The target is FlbT, a repressor of flagellar biosynthesis from Alphaproteobacteria. The site considered here is helical, with hydrophobic and aromatic side chains set among charged ones, and the binder is a nanobody.

Target sequence: MHSETQSVAIEPGRTFIINGAVVKIDDNGSSLKLDSTASLLTEDHILTEEQATTPAKRIYLMLLSMHINPGAYRTYYIPFMDRMIEFLRGCEIREVRQGLMTILKCVESGRYSEALEACRALMLFESNILQDGAVAQ

Starting nanobody: QVQLQESGGGLVQAGGSLRLSCAGSGRLTSDYHVAWFRQAPGKEREFVSSIRMKSSVKVYRDSVKGRFTIARDNAANAVYLQMNSLKPEDTAVYYCAALDLDEYDLYWGQGTQVTVSS

A model of the two together, with the target as the first chain:
Amino acid sequence: MHSETQSVAIEPGRTFIINGAVVKIDDNGSSLKLDSTASLLTEDHILTEEQATTPAKRIYLMLLSMHINPGAYRTYYIPFMDRMIEFLRGCEIREVRQGLMTILKCVESGRYSEALEACRALMLFESNILQDGAVAQ
Amino acid sequence: QVQLQESGGGLVQAGGSLRLSCAGSGRLTSDYHVAWFRQAPGKEREFVSSIRMKSSVKVYRDSVKGRFTIARDNAANAVYLQMNSLKPEDTAVYYCAALDLDEYDLYWGQGTQVTVSS
Repeated sequence: MHSETQSVAIEPGRTFIINGAVVKIDDNGSSLKLDSTASLLTEDHILTEEQATTPAKRIYLMLLSMHINPGAYRTYYIPFMDRMIEFLRGCEIREVRQGLMTILKCVESGRYSEALEACRALMLFESNILQDGAVAQ
Repeated sequence: QVQLQESGGGLVQAGGSLRLSCAGSGRLTSDYHVAWFRQAPGKEREFVSSIRMKSSVKVYRDSVKGRFTIARDNAANAVYLQMNSLKPEDTAVYYCAALDLDEYDLYWGQGTQVTVSS
């Protein structure tokens, strides 16, 4: 098996998650080298509670919390299931339902990087639906 | 096509017990969850407990842990929720759901009312 080395330019004060660890870049702007198999989340992919304003974003927040805090799985799994069910009950769109079930399968397999990726796709789809609904008015 | 039917709800005094059953018809794959959710008047539906049928791993909401027990009865093709030390706060319609992880499908029951009087 072969892996490629990659370089990521690091901006001062930015936060990353690498293989589930939260890493903050100091004010001097250090750079990191990453194995291509490393799991990387940039600040644009890290959501705060204040930013979690839609059903998909609230699910994303729970997934991020489980990814960062593996020892606190149960603490975040229950609110994750609550948010999942709210969304599944409220939406009959096949793509949304399949996305939610894919996310659940990833969570049940401990594949949190994949769960987060699937949820970002769901958030994009959700944004398009909301934008289309607003335009149709 | 999978159909689920809850039973066992009713009226009970605080401190009492009820056993809910979720019986299924149709065929699920080997990797699925059976989960119980509940919805009190004016509130959102909330997760209560689940069992992953493949591994028998069980999860409980903190407010019911130690009072509720989820288990399967493979001979009856059913999952039950034993509810002990019931409180008025447990009053809700209880729903079972089957989440088929291989087929990415979700099935719901019709719900059964549980009412706990003080």

Residues are numbered sequentially along each chain, without an antibody numbering scheme. All structures are models, and each verdict on whether a swap helps, harms or spares binding comes from calculation rather than experiment. Every variant carries swaps in the nanobody and is compared with the parent, the best design up to that point.

## Variant 1: D100M and D105V

With D100M and D105V in CDR3, predicted affinity is much lower, and the parent stays. Both aspartates only graze target M101, and the variant cannot be placed reliably. They may support the loop's shape or its exposure to water.

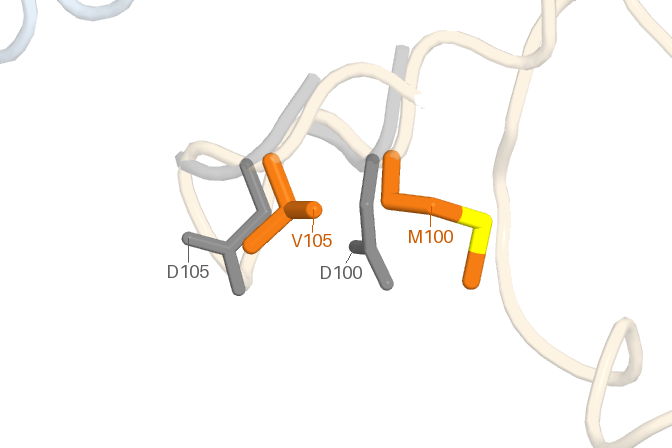
D100M and D105V, with no target residue near enough to draw; close-ups show old side chains in gray, new ones in orange and target residues in blue. In every panel, a dashed line is a polar contact in that particular model; the text counts only contacts that most of the models share.

## Variant 2: D102Y and Y104W

The CDR3 pair D102Y and Y104W gives a far poorer predicted binder and is dropped. Binder D102 skims target K105, while Y104 lies against target M101, T102 and K105. No dependable pose emerges, so crowding by the larger rings is only a guess.

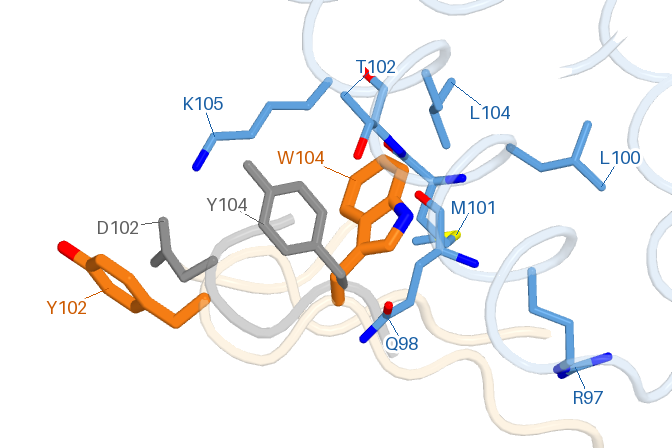
Y104W and D102Y laid onto the parent's pose, near target M101, T102 and K105.

## Variant 3: R52T and L101A

R52T in CDR2 and L101A in CDR3 are predicted to destabilize the complex, and neither is kept. Threonine loses the arginine's hydrogen bond to the backbone of target E108. Alanine touches target K105 but gives up the leucine's backbone hydrogen bond to it and its packing against target L104 and E108. Either shortening could be responsible.

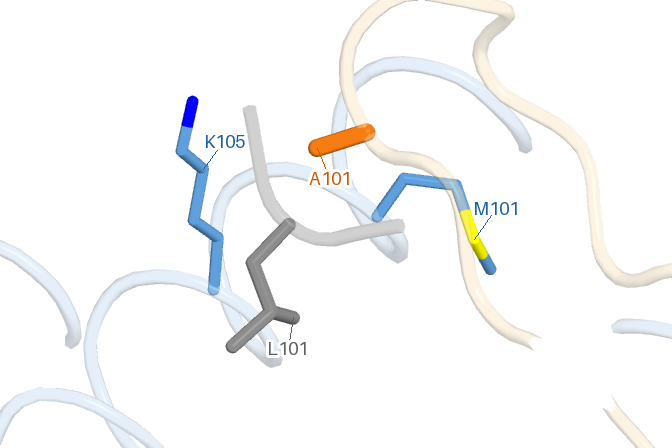
L101A near target M101 and K105, with the parent laid onto the new pose.

## Variant 4: Y104E

Y104E in CDR3 makes a better predicted binder, which becomes the parent. Glutamate only brushes target M101, T102 and K105, where tyrosine packed, and binder R52 gains a hydrogen bond to target Y73. A flexible acid may suit the lysine's neighborhood, though these light contacts do not establish that.

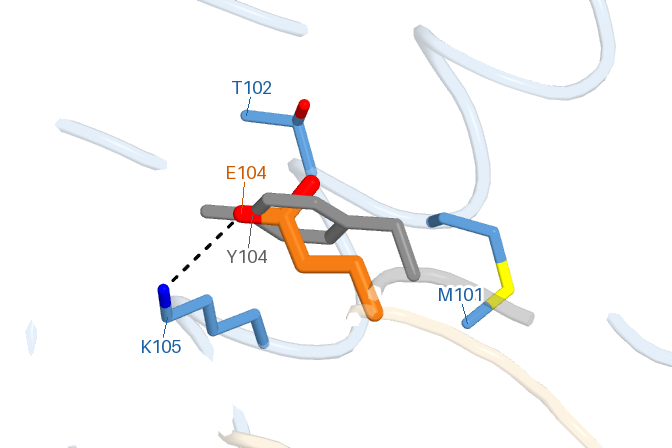
Y104E beside target M101, T102 and K105.

## Variant 5: R52N and D105E

Predicted affinity is higher with R52N in CDR2 and D105E in CDR3, and both carry forward. Asparagine surrenders a salt bridge to target E108 and a hydrogen bond to target Y73, while binder position 105 stays marginal to target M101. Binder L101 regains a backbone hydrogen bond to target K105, but the contacts do not clearly explain the gain.

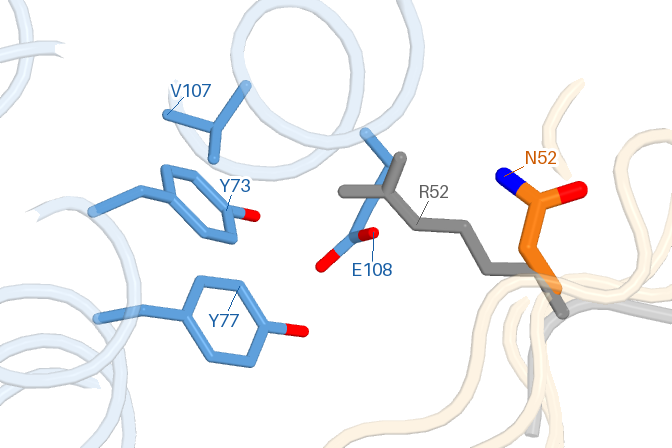
R52N near target Y73, Y77 and E108.

## Variant 6: S50H and L99Y

Combining S50H in CDR2 with L99Y in CDR3 lowers predicted affinity, so the parent stands. Histidine packs and hydrogen-bonds with target Y77, which serine hardly reached. Tyrosine keeps the leucine's contact with target L104 and adds hydrogen bonds to the target backbone at M101 and K105. Binder V59 loses target R74, so the added bulk may shift the fit.

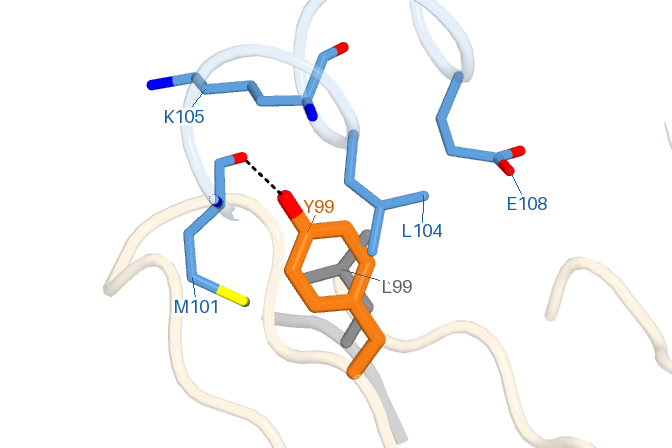
L99Y among target M101, L104, K105 and E108.

## Variant 7: V59L and L99I

V59L in CDR2 and L99I in CDR3 leave predicted affinity about level and are not adopted. Leucine covers target R74 and Y77 as valine did, and isoleucine holds target L104 while losing E108. Modest aliphatic exchanges appear tolerable here.

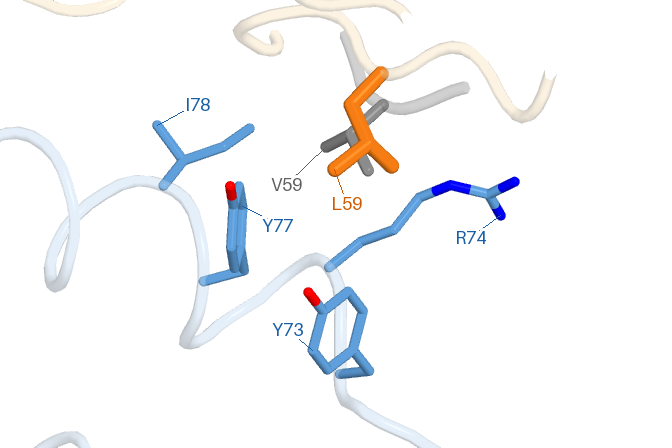
V59L beside target Y73, R74, Y77 and I78.

## Variant 8: S50F and K58W

The CDR2 swaps S50F and K58W are predicted to destabilize the complex severely and are discarded. The original serine and lysine sit at the fringes of target Y77 and R74, respectively. The variant has no trustworthy pose, perhaps because there is too little room for the rings.

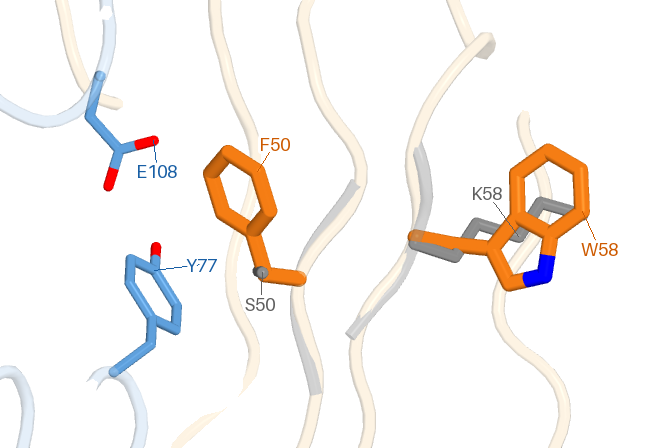
S50F and K58W laid onto the parent's pose, with target Y77 and E108.

## Variant 9: H33Y and E104G

H33Y in CDR1 with E104G in CDR3 yields a much poorer predicted binder, and the parent remains. In the parent, H33 hydrogen-bonds to target Y77 and E108, and E104 now forms a salt bridge with target K105. Glycine cannot make that bridge and tyrosine adds bulk, but without a reliable pose the cause is unresolved.

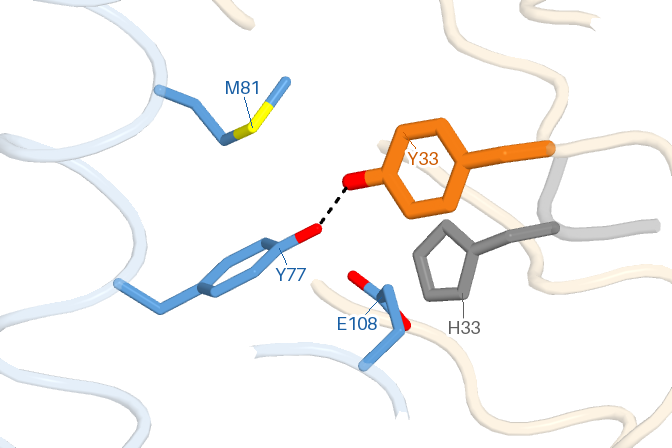
H33Y near target Y77, M81 and E108.

## Variant 10: E104Y

Restoring tyrosine with E104Y in CDR3 gives lower predicted affinity, so glutamate stays. The ring rests on target M101 and T102 but forfeits the salt bridge to target K105. Binder D102 takes up that bridge, while L101 loses its backbone hydrogen bond to the same lysine. The isolated swap again suggests that this position prefers a flexible polar chain to a ring.

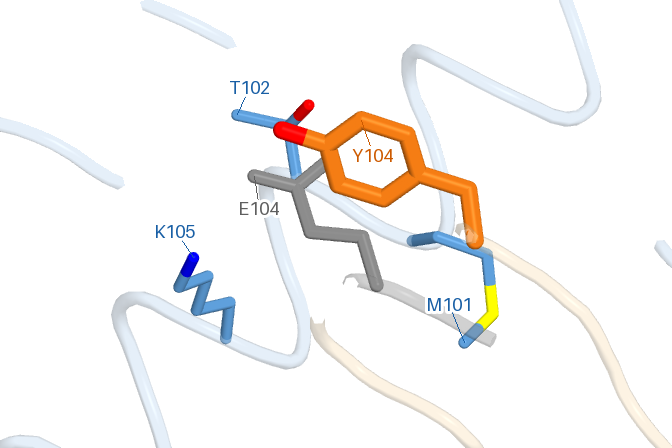
E104Y beside target M101, T102 and K105.

## Variant 11: H33V and L106P

H33V in CDR1 and L106P in CDR3 are predicted to stabilize the complex, making this the new parent. Valine keeps contact with target E108 without the histidine's hydrogen bonds, and binder N52 now bonds to that glutamate. Proline touches target L88 as well as M101 and may stiffen the loop. Neither swap can be credited alone.

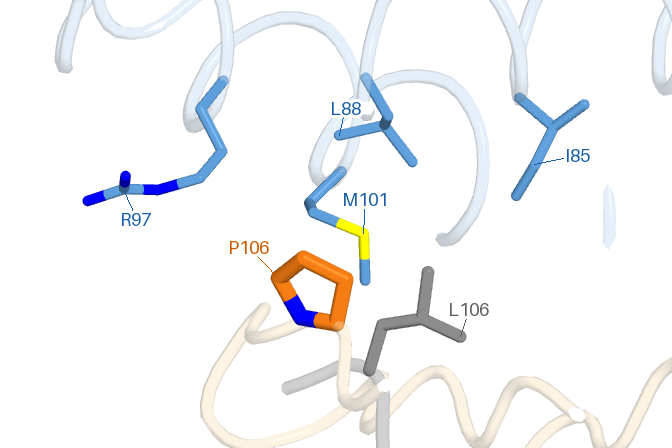
L106P among target I85, L88, R97 and M101.

## Variant 12: Y32F

Predicted affinity is essentially unchanged by Y32F in CDR1, and tyrosine is retained. Neither ring makes lasting contact with the target, so the hydroxyl probably matters little.

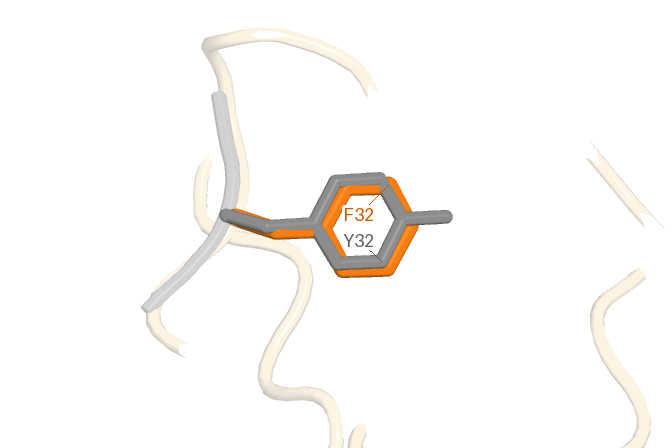
Y32F, with no target residue near enough to draw.

## Variant 13: E105D and P106H

E105D and P106H in CDR3 give a comparable predicted binder, and the parent is kept. Either acid only grazes target M101. Histidine keeps target L88 and trades packing against M101 for a hydrogen bond to target R97, plausibly an even exchange.

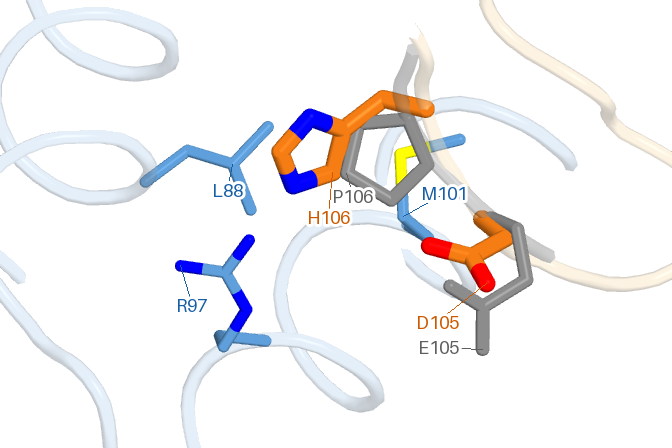
P106H and E105D near target L88, R97 and M101.

## Variant 14: S50I and V59Y

With S50I and V59Y in CDR2, predicted affinity falls, and the pair is set aside. Isoleucine presses against target Y77 and M81, while tyrosine keeps Y77 and exchanges target I78 for Y73. Binder F47 loses target Y77 and binder W108 loses target I85, suggesting that the new bulk disturbs framework packing.

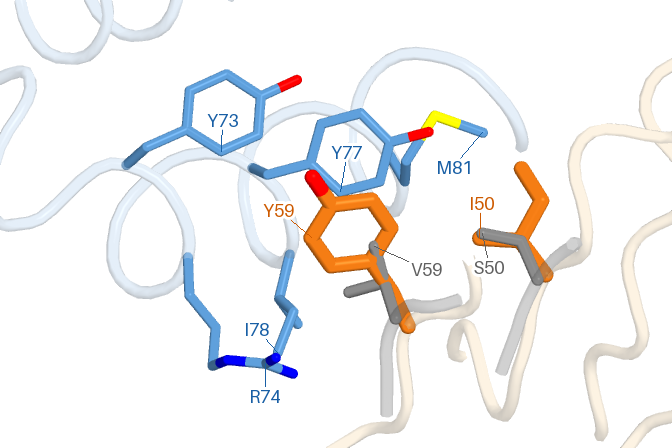
V59Y and S50I near target Y73, Y77, I78 and M81.

## Variant 15: V33T and E104K

V33T in CDR1 and E104K in CDR3 roughly preserve predicted affinity and do not replace the parent. Threonine adds a hydrogen bond to target E108. Lysine loses the salt bridge to target K105 but retains contact with target M101 and a hydrogen bond to T102, and binder E105 pairs with target R97. The lost bridge thus seems dispensable, or replaceable by other polar contacts.

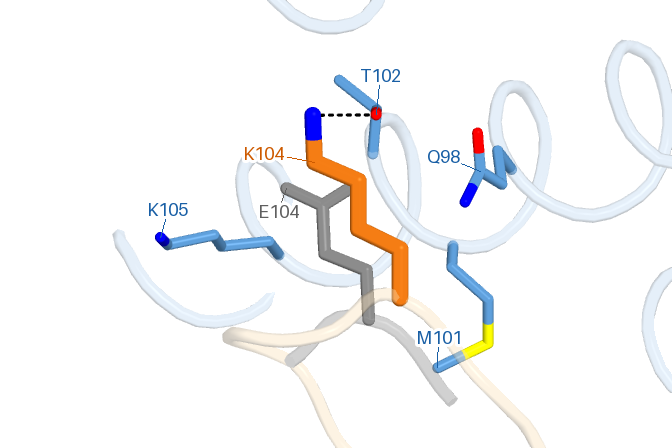
E104K beside target Q98, M101, T102 and K105.

## Variant 16: V59P and D100N

V59P in CDR2 and D100N in CDR3 make little difference to predicted affinity, so the parent continues. Proline keeps target Y77 but lets go of I78. Asparagine skims target M101 as aspartate did, suggesting that charge is not essential at binder position 100.

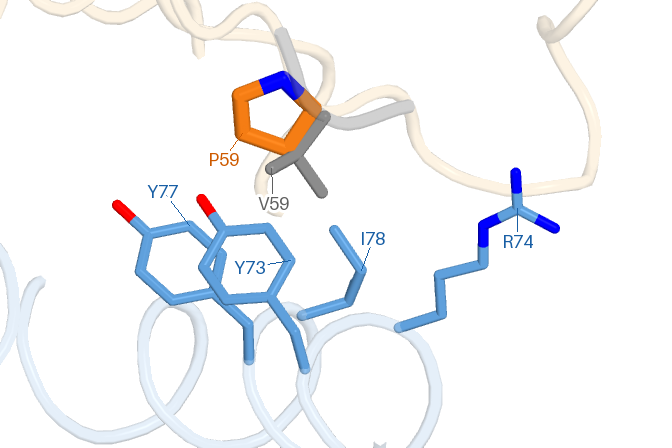
V59P beside target Y73, R74, Y77 and I78.

## Variant 17: V59Y and D102Y

V59Y in CDR2 with D102Y in CDR3 is about as good a predicted binder as the parent, which stays. Binder Y59 lies across target Y73, R74 and Y77 instead of Y77 and I78, and Y102 remains peripheral to target K105. This tolerance points toward S50I in variant 14 and, less securely given the different parent, Y104W in variant 2 as the costly swaps.

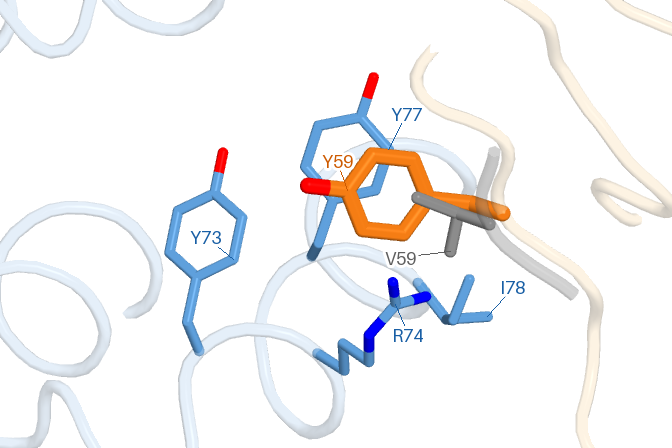
V59Y beside target Y73, R74, Y77 and I78.

## What the target asks of a binder

The best design is variant 11, carrying H33V, R52N, Y104E, D105E and L106P. It is a far better predicted binder than the starting nanobody, and its interface is modelled with confidence.

Final nanobody: QVQLQESGGGLVQAGGSLRLSCAGSGRLTSDYVVAWFRQAPGKEREFVSSINMKSSVKVYRDSVKGRFTIARDNAANAVYLQMNSLKPEDTAVYYCAALDLDEEEPYWGQGTQVTVSS

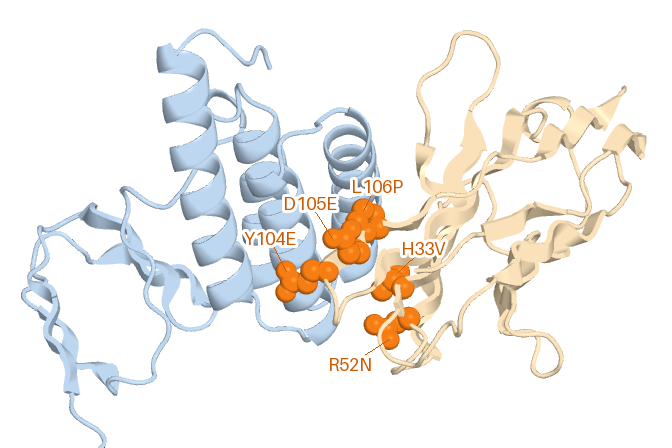
The final complex, with the target in pale blue, the binder in pale orange and side chains that differ from the start as orange spheres.

Much of the modelled interface rests on framework residues that no variant tests. Binder F47 covers target Y77, I78 and M81, F37 and W108 meet target I85, and R61 forms a salt bridge with target D82.

In the loops, the predictions favor aliphatic side chains at binder positions 99 and 101 against target L104, and a long, flexible polar residue at 104 near target T102 and K105. Glutamate there has the clearest support. Compact residues at binder positions 33 and 52 suit target E108, and proline or histidine at 106 suits target L88, though this evidence comes from paired swaps. Binder position 59 accepts varied side chains that keep contact with target Y77.

The predictions disfavor an aromatic ring at binder position 104 and, less certainly, enlarging S50 or making both 100 and 105 hydrophobic. Added contacts alone do not ensure higher predicted affinity, and the favored design mostly achieves its fit with smaller side chains.